The target is a PTS EIIA type-4 domain-containing protein from Enterococcaceae.

Target sequence: MIGILILTHGELANGFLSALKLISGNERQIEGIGLFHETDIEEYKEAVTEKIKDMDQGEGILVFCDIFGASPYNVTAQNFKNLKDVVHYRAVTGVSLPMIIEAVYCRKNMALDVLAQHVQQMGKDGIKELFDTIKRSETNE

Starting minibinder sequence: SREEELRAEAERLVAELRELKEKFEAKYEEYGDQRYADIVDLIDDLIEMAEEDGEEDINDFIEAIIQNAKEALQ

Modelled complex:
């Protein structure tokens, strides 16, 4: 089973896991690590690396990060040299609840590289503005 | 040789990373957004990776990050 690791600032990762539990019940092979003001960055980097290794069951790890260019993402990128020959992993930024739900559902039928592309597209496609005018024009026959 | 090509590519990537680092340092000085400083730290680690050897998978990884970072500067 592909493992899912959620890396965010503060309590946001715990919030995602709480919402997922409400919607889908208890899911296995999904975990989160928050970065807090008091967090030592080198300990965080080690915790992320060890979590990725510990979660891997041979099908790899999908990492979700909250913000591109911030520490959760950068640490994941910085660990590539140490992980590339040990664990296959992919990382996607801009995490949303629909992306996580889609990952949990689709990881049963998709390999990691395909799953990463799919959830990235779902995140982009899932953003809608309420008053998008295209749908207003379809009410008349 | 293939090894010489990979080493030459790594040297090109280091030069590009140094230029990119200067741009993000300038952004941090102007705007004070910690994310720019964090990206500079990432760039320093990528330079170290590239200077250790010229491996194809490391070079490809660094090139992907360079592209993402350039898009973030827009």
């Amino acid at each position: 089973m592909i493992g899912i690791l959620i890396l965010t600032h503060g309590e946001l990762a715990n919030g995602f896991l709480s919402a997922l539990k409400l919607i889908s019940g208890n899911e296995r092979q999904i975990e989160g690590i928050g970065l807090f003001h008091e967090t030592d960055i080198e300990e965080y980097k080690e915790a992320v690396t060890e979590k990725i290794k510990d979660m891997d069951q041979g099908e790899g790890i999908l990492v979700f990060c909250d913000i591109f260019g911030a520490s959760p993402y950068n640490v994941t990128a910085q660990n590539f040299k140490n992980l590339k020959d040990v664990v296959h992993y992919r990382a996607v930024t801009g995490v949303s609840l629909p992306m996580i739900i889609e990952a949990v559902y689709c990881r049963k039928n998709m390999a990691l590289d395909v799953l990463a592309q799919h959830v990235q597209q779902m995140g982009k496609d899932g953003i809608k503005e309420l008053f998008d005018t295209i749908k207003r024009s379809e009410t008349n026959e | 040789s293939r090894e010489e090509e990979l080493r030459a590519e790594a040297e090109r990537l280091v030069a590009e990373l140094r230029e990119l680092k200067e741009k993000f340092e300038a952004k941090y000085e102007e705007y004070g957004d910690q994310r720019y400083a964090d990206i500079v730290d990432l760039i320093d680690d990528l330079i170290e990776m590239a200077e250790e050897d010229g491996e194809e998978d490391i070079n490809d990884f660094i090139e992907a990050i360079i592209q993402n970072a350039k898009e973030a500067l827009q």

None of these binders has been made or tested, and all structures and binding effects are predictions.

Trial 1 makes the change Met49Thr, which on this prediction would leave binding about the same. Met49, in binder helix 2, rests against target Gln78 and Lys81. The shorter threonine only grazes Lys81, and binder Asp45 loses its hydrogen bond to target Gln78, so these contacts appear to contribute little. The starting design remains the baseline, the best design so far, on which the next change is made.

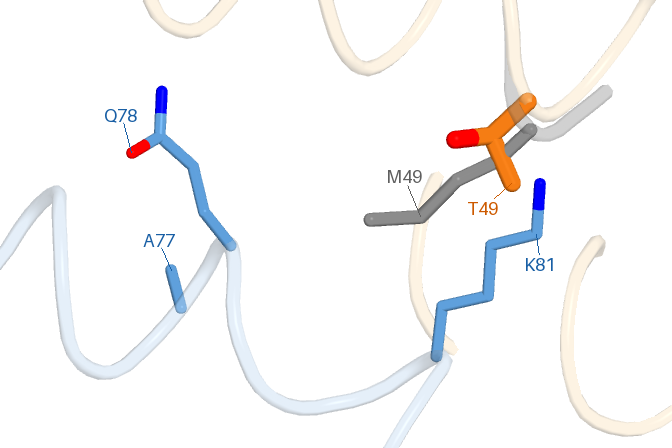
Met49Thr is shown with the old side chain in gray, the new one in orange, and target Ala77, Gln78 and Lys81 in blue. The close-ups each come from a single predicted structure, whose polar contacts are dashed; only those that persist from model to model count as bonds in the text.

For the Asn68Asp variant of trial 2, predicted binding to the target improves. Both side chains lie against target Phe68 from binder helix 3. The change adds a negative charge while keeping nearly the same shape, and the contacts do not explain the gain. Asp68 enters the baseline.

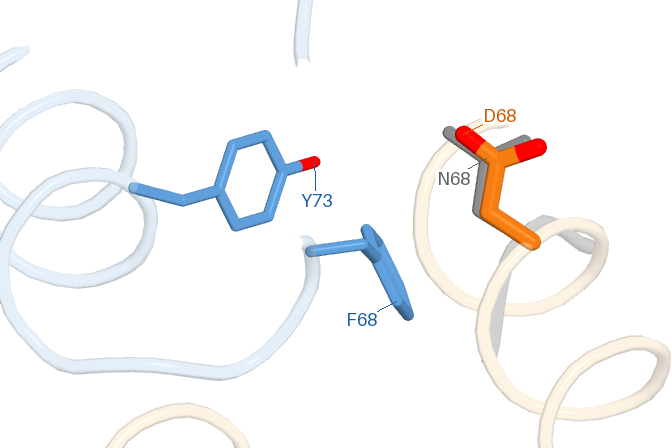
Asn68Asp is shown with target Phe68 and Tyr73.

In trial 3, introducing Leu42Ser, Phe61Tyr and Ala69Phe into the binder is predicted to decrease its affinity. In the baseline, Leu42 meets target Asn74, Phe61 covers target Ala77 and Phe80, and Ala69 just reaches target Phe68. The variant cannot be placed reliably on the target, so its contacts are unknown. Lost packing, an added hydroxyl at a nonpolar patch or crowding could each be responsible. None of the changes is kept.

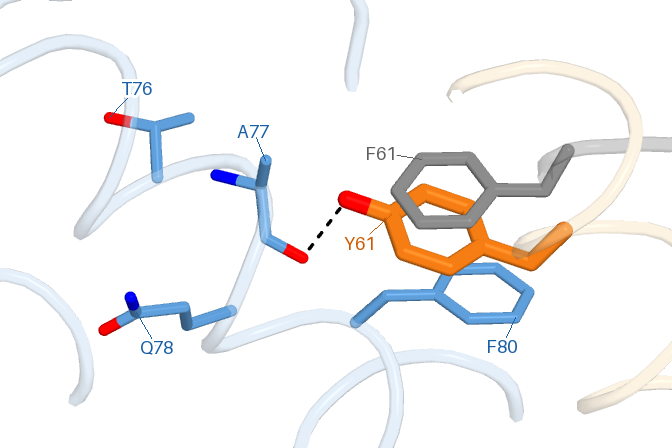
Phe61Tyr is shown with target Thr76, Ala77, Gln78 and Phe80.

Trial 4 makes the change Ala72Glu, which on this prediction would strengthen binding. This helix 3 position touches target Phe68 before and after, and the longer side chain may offer the ring more surface. Elsewhere, binder Arg35 gains a hydrogen bond to the backbone of target Phe68 and a contact with target Gly69, so part of the benefit may be indirect. Glu72 is carried forward.

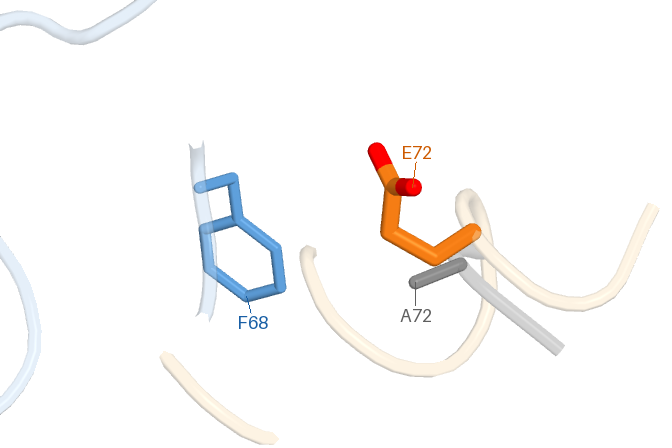
Ala72Glu is shown with target Phe68.

For the Arg35Leu variant of trial 5, binding is expected to improve. Arginine at this helix 2 position hydrogen-bonds to the target Phe68 backbone and touches Gly69. Leucine gives up that bond but settles against Ile67, Gly69 and Ala70 of the same target loop. Binder Leu42 also gains contact with target Tyr73, and binder Ala69 with target Phe68. The loop is largely nonpolar, which plausibly suits a hydrocarbon side chain better than a charged one. Leu35 joins the baseline.

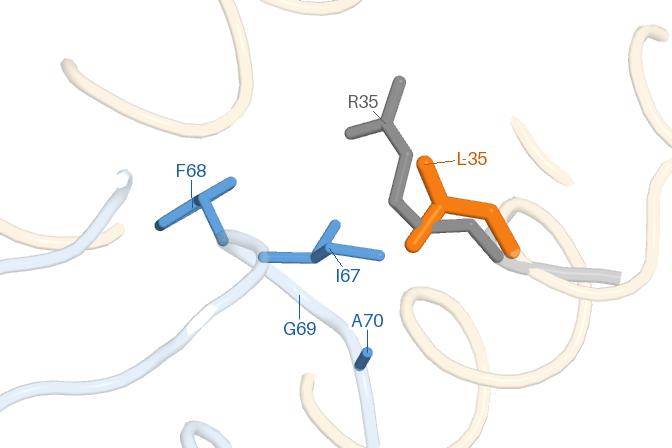
Arg35Leu is shown with target Ile67, Phe68, Gly69 and Ala70.

In trial 6, introducing Asp68Glu is predicted to lower affinity. Both acids contact target Phe68, so the contacts offer no clear cause. Since asparagine and glutamate both fare worse than aspartate, the position may favor a negative charge held close to the backbone. Asp68 stays.

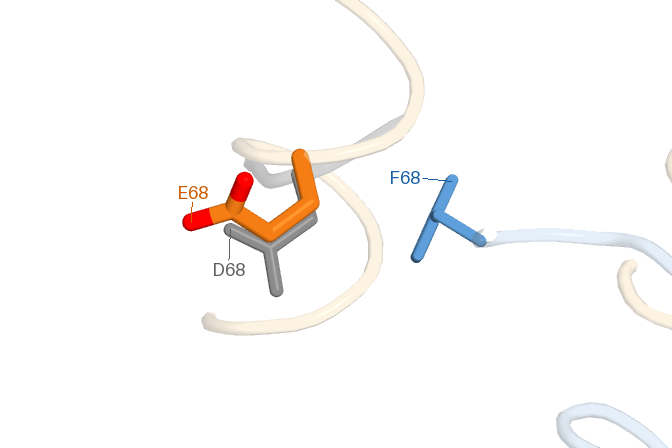
Asp68Glu is shown with target Phe68.

Trial 7 makes the change Phe61Leu, which as modelled would make little difference to binding. Phenylalanine, in helix 3, spans target Ala77 and Phe80, whereas leucine keeps only Phe80. Binder Asp57 also comes against target Phe80, perhaps offsetting the loss. An aromatic ring seems unnecessary here, but with no gain the baseline keeps Phe61.

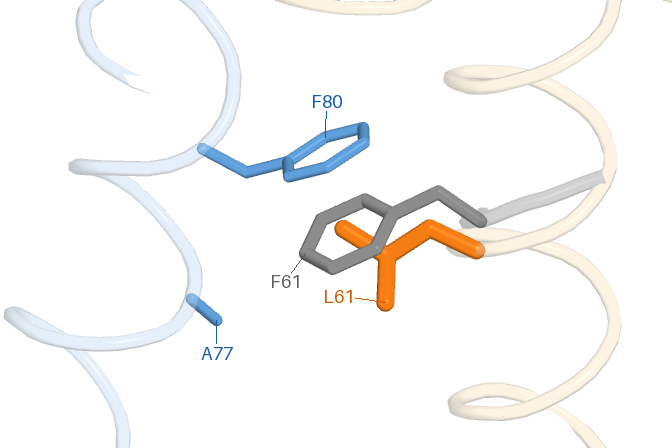
Phe61Leu is shown with target Ala77 and Phe80.

For the Asp38Leu variant of trial 8, predicted binding deteriorates. The backbone hydrogen bond between this helix 2 residue and target Asn74 survives, and leucine adds a contact with target Ala70, so the contacts do not account for the decline. The site may prefer a polar or acidic side chain to extra hydrophobic surface. Asp38 is retained.

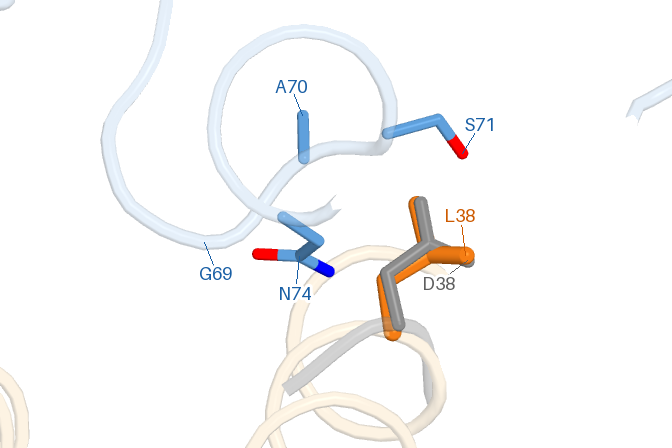
Asp38Leu is shown with target Gly69, Ala70, Ser71 and Asn74.

In trial 9, introducing Glu52Lys, Phe61Glu and Ile65Glu is predicted to decrease affinity sharply. In the baseline, Glu52 forms a salt bridge with target Lys81, Phe61 lies on target Ala77 and Phe80, and Ile65 lightly brushes target Phe68, Tyr73 and Ala77. No dependable bound arrangement emerges for the variant. Facing a lysine with another lysine and burying carboxylates against nonpolar surface are both likely to be costly, although their effects cannot be separated here. The baseline is unchanged.

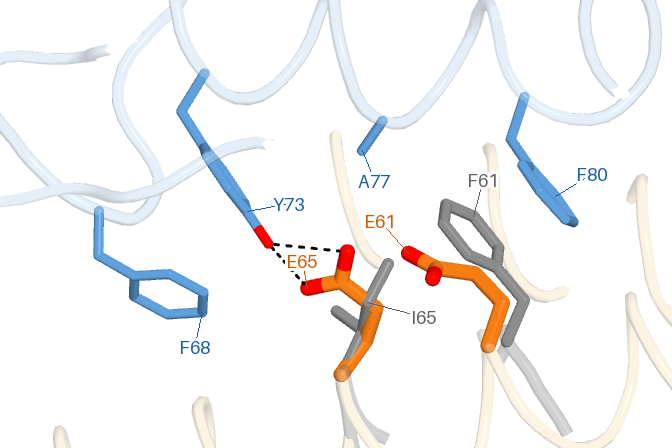
Ile65Glu and Phe61Glu are shown with target Phe68, Tyr73, Ala77 and Phe80.

Trial 10 makes the change Asp45Ile, which on this prediction would make binding stronger. Aspartate, in helix 2, both touches and hydrogen-bonds to target Gln78, while isoleucine keeps only the packing. Binder Asp38, Met49 and Ile65 gain contacts with target Ala70, Phe80 and Phe68, respectively, and binder Leu35 loses target Gly69. Isoleucine is easier to remove from water than a carboxylate, which, together with a small resettling of the interface, may outweigh the lost bond. Ile45 is carried forward.

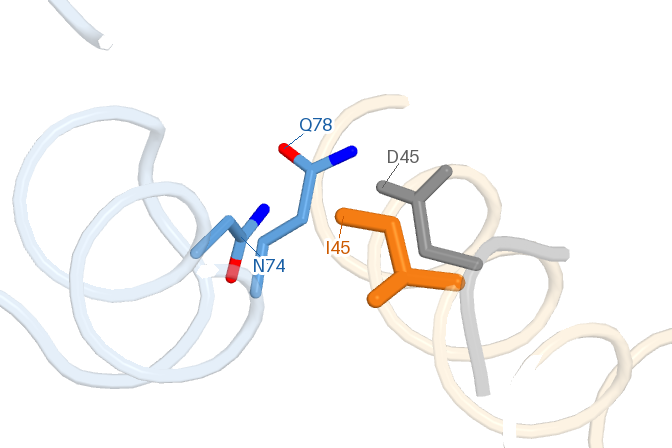
Asp45Ile is shown with target Asn74 and Gln78.

For the Ala69Phe variant of trial 11, computed binding deteriorates greatly. Either residue contacts target Phe68 from helix 3, but the surrounding contacts shift. Binder Leu35 trades target Ile67 for Gly69, binder Met49 trades target Phe80 for Gln78, and binder Asp38 loses target Ala70. Binder Asp57 also comes close to the like charge of target Asp85. The large ring may be pushing the binder out of its preferred seat. Ala69 remains in the baseline.

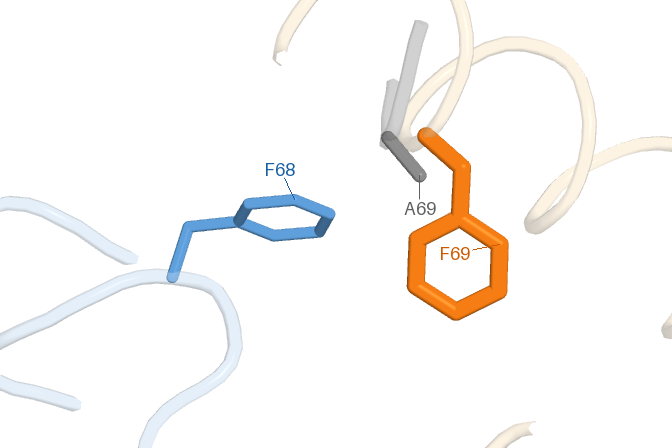
Ala69Phe is shown with target Phe68.

In trial 12, introducing Leu35Phe, Ile58Leu and Glu72Gln is expected to reduce affinity. Where Leu35 fits against target Ile67 and Ala70, phenylalanine only skims target Phe68. In helix 3, Ile58 reaches target Phe80, Lys81 and Lys84, but leucine holds only Phe80. Gln72 stays on target Phe68, while binder Ile65 and Ala69 lose their packing there. Poorer fit at both ends of the interface is a plausible cause, though no single change can be blamed. All three are discarded.

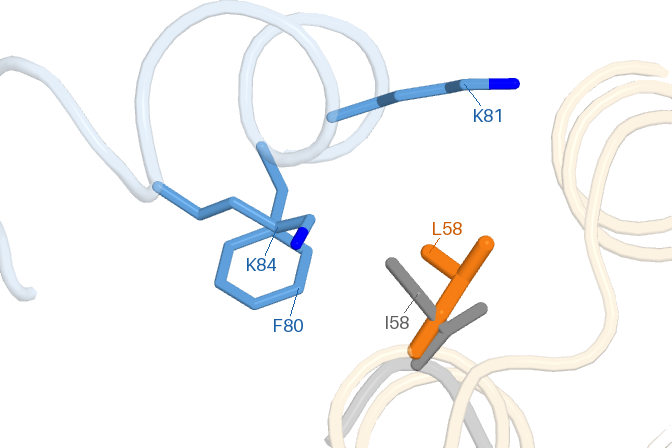
Ile58Leu is shown with target Phe80, Lys81 and Lys84.

Trial 13 makes the change Glu72Leu, which on this prediction would leave binding much as it is. Leucine lies against target Phe68 just as glutamate does. This suggests that the earlier gain over alanine owes more to side-chain size than to charge. The baseline keeps Glu72.

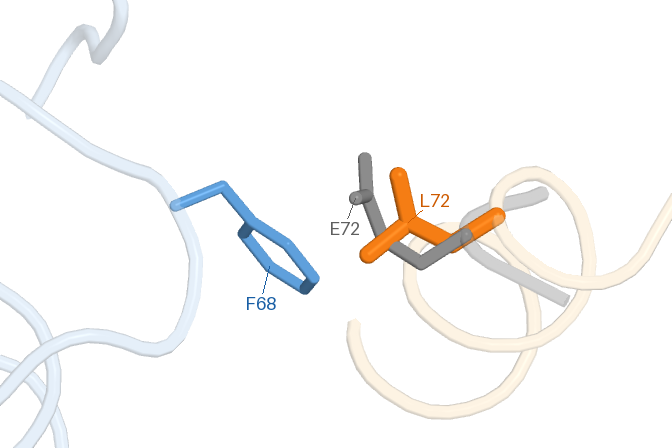
Glu72Leu is shown with target Phe68.

For the Phe61Ile variant of trial 14, predicted binding persists essentially unchanged. Like leucine, isoleucine keeps target Phe80 and gives up Ala77, while binder Asp57 gains contact with Phe80. Binder Asp38 and Met49 lose target Ala70 and Phe80, respectively, at no evident net cost. The position seems to accept several hydrophobic shapes, and Phe61 stays in the baseline.

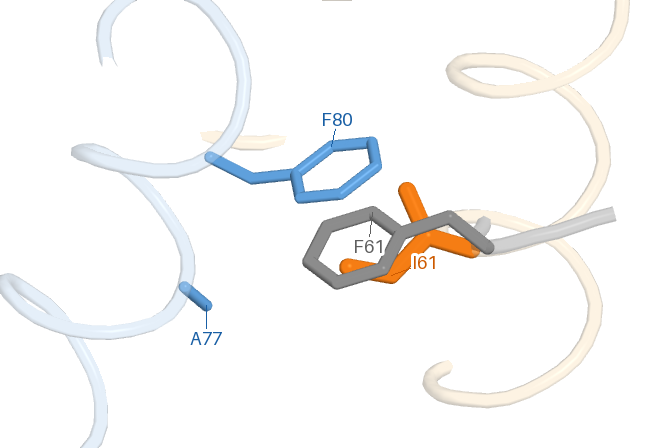
Phe61Ile is shown with target Ala77 and Phe80.

In trial 15, introducing Glu22Ala, Phe61Met and Ala69Leu is predicted to increase affinity. Position 22, in binder helix 1, has no consistent target contact with either residue. Met61 preserves the contacts with target Ala77 and Phe80, and Leu69 presents a larger nonpolar side chain to target Phe68. Binder Asp57 gains target Phe80, while binder Asp38 and Met49 lose target Ala70 and Phe80, respectively. Leucine may fill space that alanine leaves open without the bulk of a ring, but the trial does not isolate any change. All three enter the baseline.

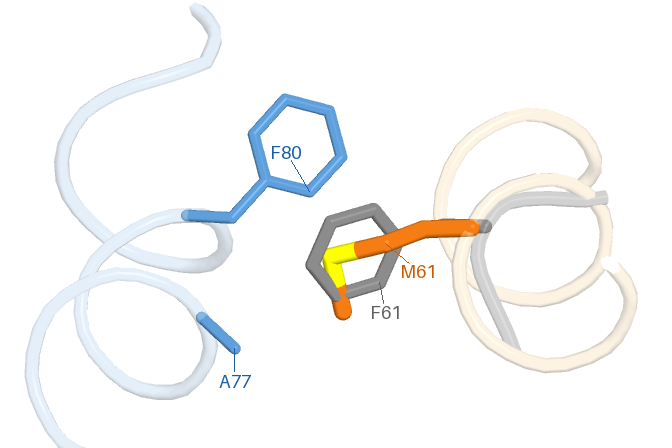
Phe61Met is shown with target Ala77 and Phe80.

Trial 16 combines Met49Trp, Glu52Ala and Ile58Val, which on this prediction would make binding much weaker. Tryptophan leans on target Gln78 and Lys81, which Met49 now only grazes. However, Ala52 cannot form the salt bridge to target Lys81, and Val58 loses that same lysine while keeping target Phe80 and Lys84. Farther away, binder Leu35 exchanges target Ile67 for Gly69, and binder Leu42 loses target Tyr73. The lost interactions with the lysine and displacement by the bulky tryptophan could both contribute. The baseline stands.

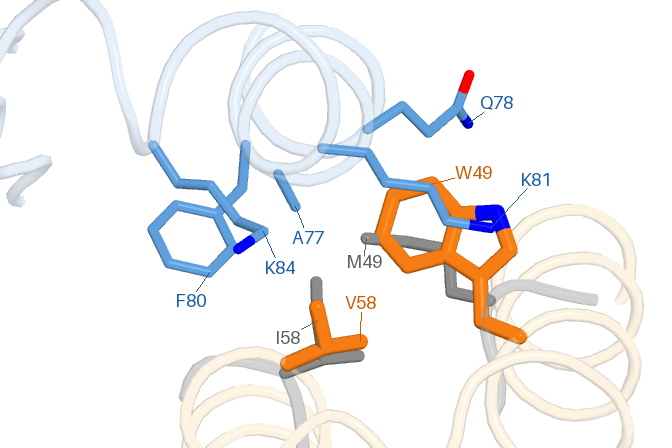
Ile58Val and Met49Trp are shown with target Ala77, Gln78, Phe80, Lys81 and Lys84.

For the Leu69Phe variant of trial 17, binding is expected to deteriorate. Contact with target Phe68 persists, and binder Leu35 picks up target Gly69, as it does in trial 11. The contacts alone show no clear penalty, but phenylalanine now trails both alanine and leucine, suggesting that its ring is too large or rigid for the site. Leu69 is retained.

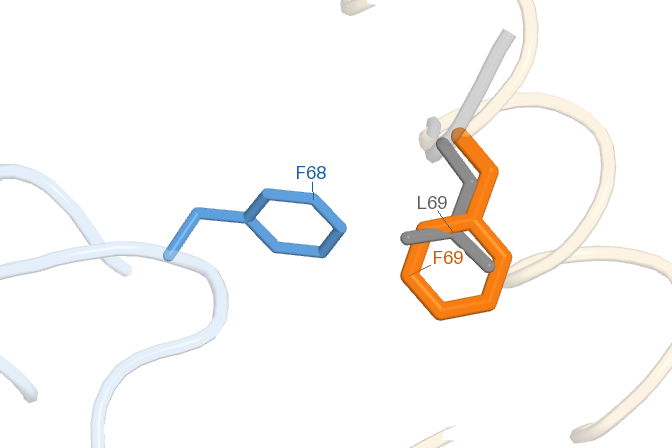
Leu69Phe is shown with target Phe68.

In trial 18, introducing Leu42Lys, Asp53Trp and Asp68Ile is predicted to decrease affinity greatly. In the baseline, Leu42 sits against target Tyr73 and Asn74, the loop residue Asp53 forms a salt bridge with target Lys81, and Asp68 touches target Phe68. The variant's position on the target is too uncertain to assign contacts. It puts a charge at a packed site, removes a partner of the target lysine and replaces a favored aspartate, any of which might explain the loss. None of the changes is kept.

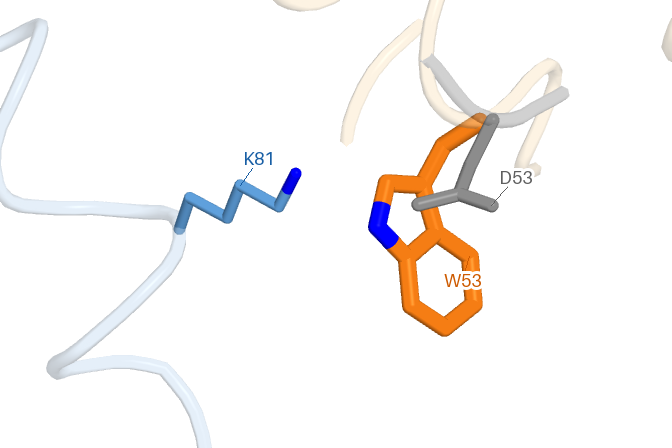
Asp53Trp is shown with target Lys81, with the variant laid onto the baseline's pose.

The best design overall is that of trial 15, which is predicted to bind far better than the starting design. It carries Glu22Ala, Arg35Leu, Asp45Ile, Phe61Met, Asn68Asp, Ala69Leu and Ala72Glu, and its interface is modelled with confidence.

Final sequence: SREEELRAEAERLVAELRELKAKFEAKYEEYGDQLYADIVDLIDILIEMAEEDGEEDINDMIEAIIQDLKEELQ

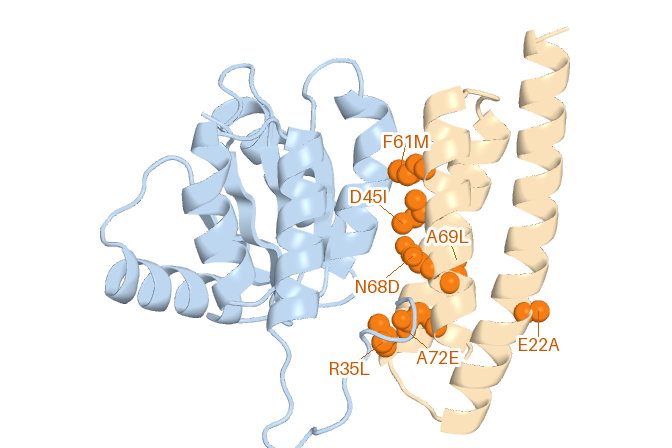
The whole final complex is shown with the target in pale blue, the binder in pale orange, and side chains that differ from the start as orange spheres.

The predictions favor a binder whose helix 2 presents a mostly aliphatic face: Leu35 and Ile39 on the target loop from Ile67 to Ala70, Leu42 on target Tyr73 and Asn74, and Ile45 on target Gln78. At binder positions 35 and 45, these side chains outperform charged ones that make hydrogen bonds. Binder position 38, with its backbone hydrogen bond to target Asn74, does better with aspartate than with leucine.

In helix 3, they favor surrounding target Phe68 with Ile65, the short acid Asp68, the aliphatic Leu69 and a residue larger than alanine at position 72, either glutamate or leucine. Target Phe80 is met by binder Ile58 and a hydrophobic residue at position 61, which need not be aromatic. Acidic binder residues complete the interface, with Glu52 and Asp53 pairing with target Lys81, and Glu55 and Asp57 with target Lys84, although no trial changes one of these alone.

The predictions argue directly against phenylalanine at binder position 69 and glutamate at 68. With less certainty, because the changes come in groups, they also argue against charges at binder positions 42, 61 and 65, large rings at 35 and 49, replacing Ile58, and removing the acids that face target Lys81.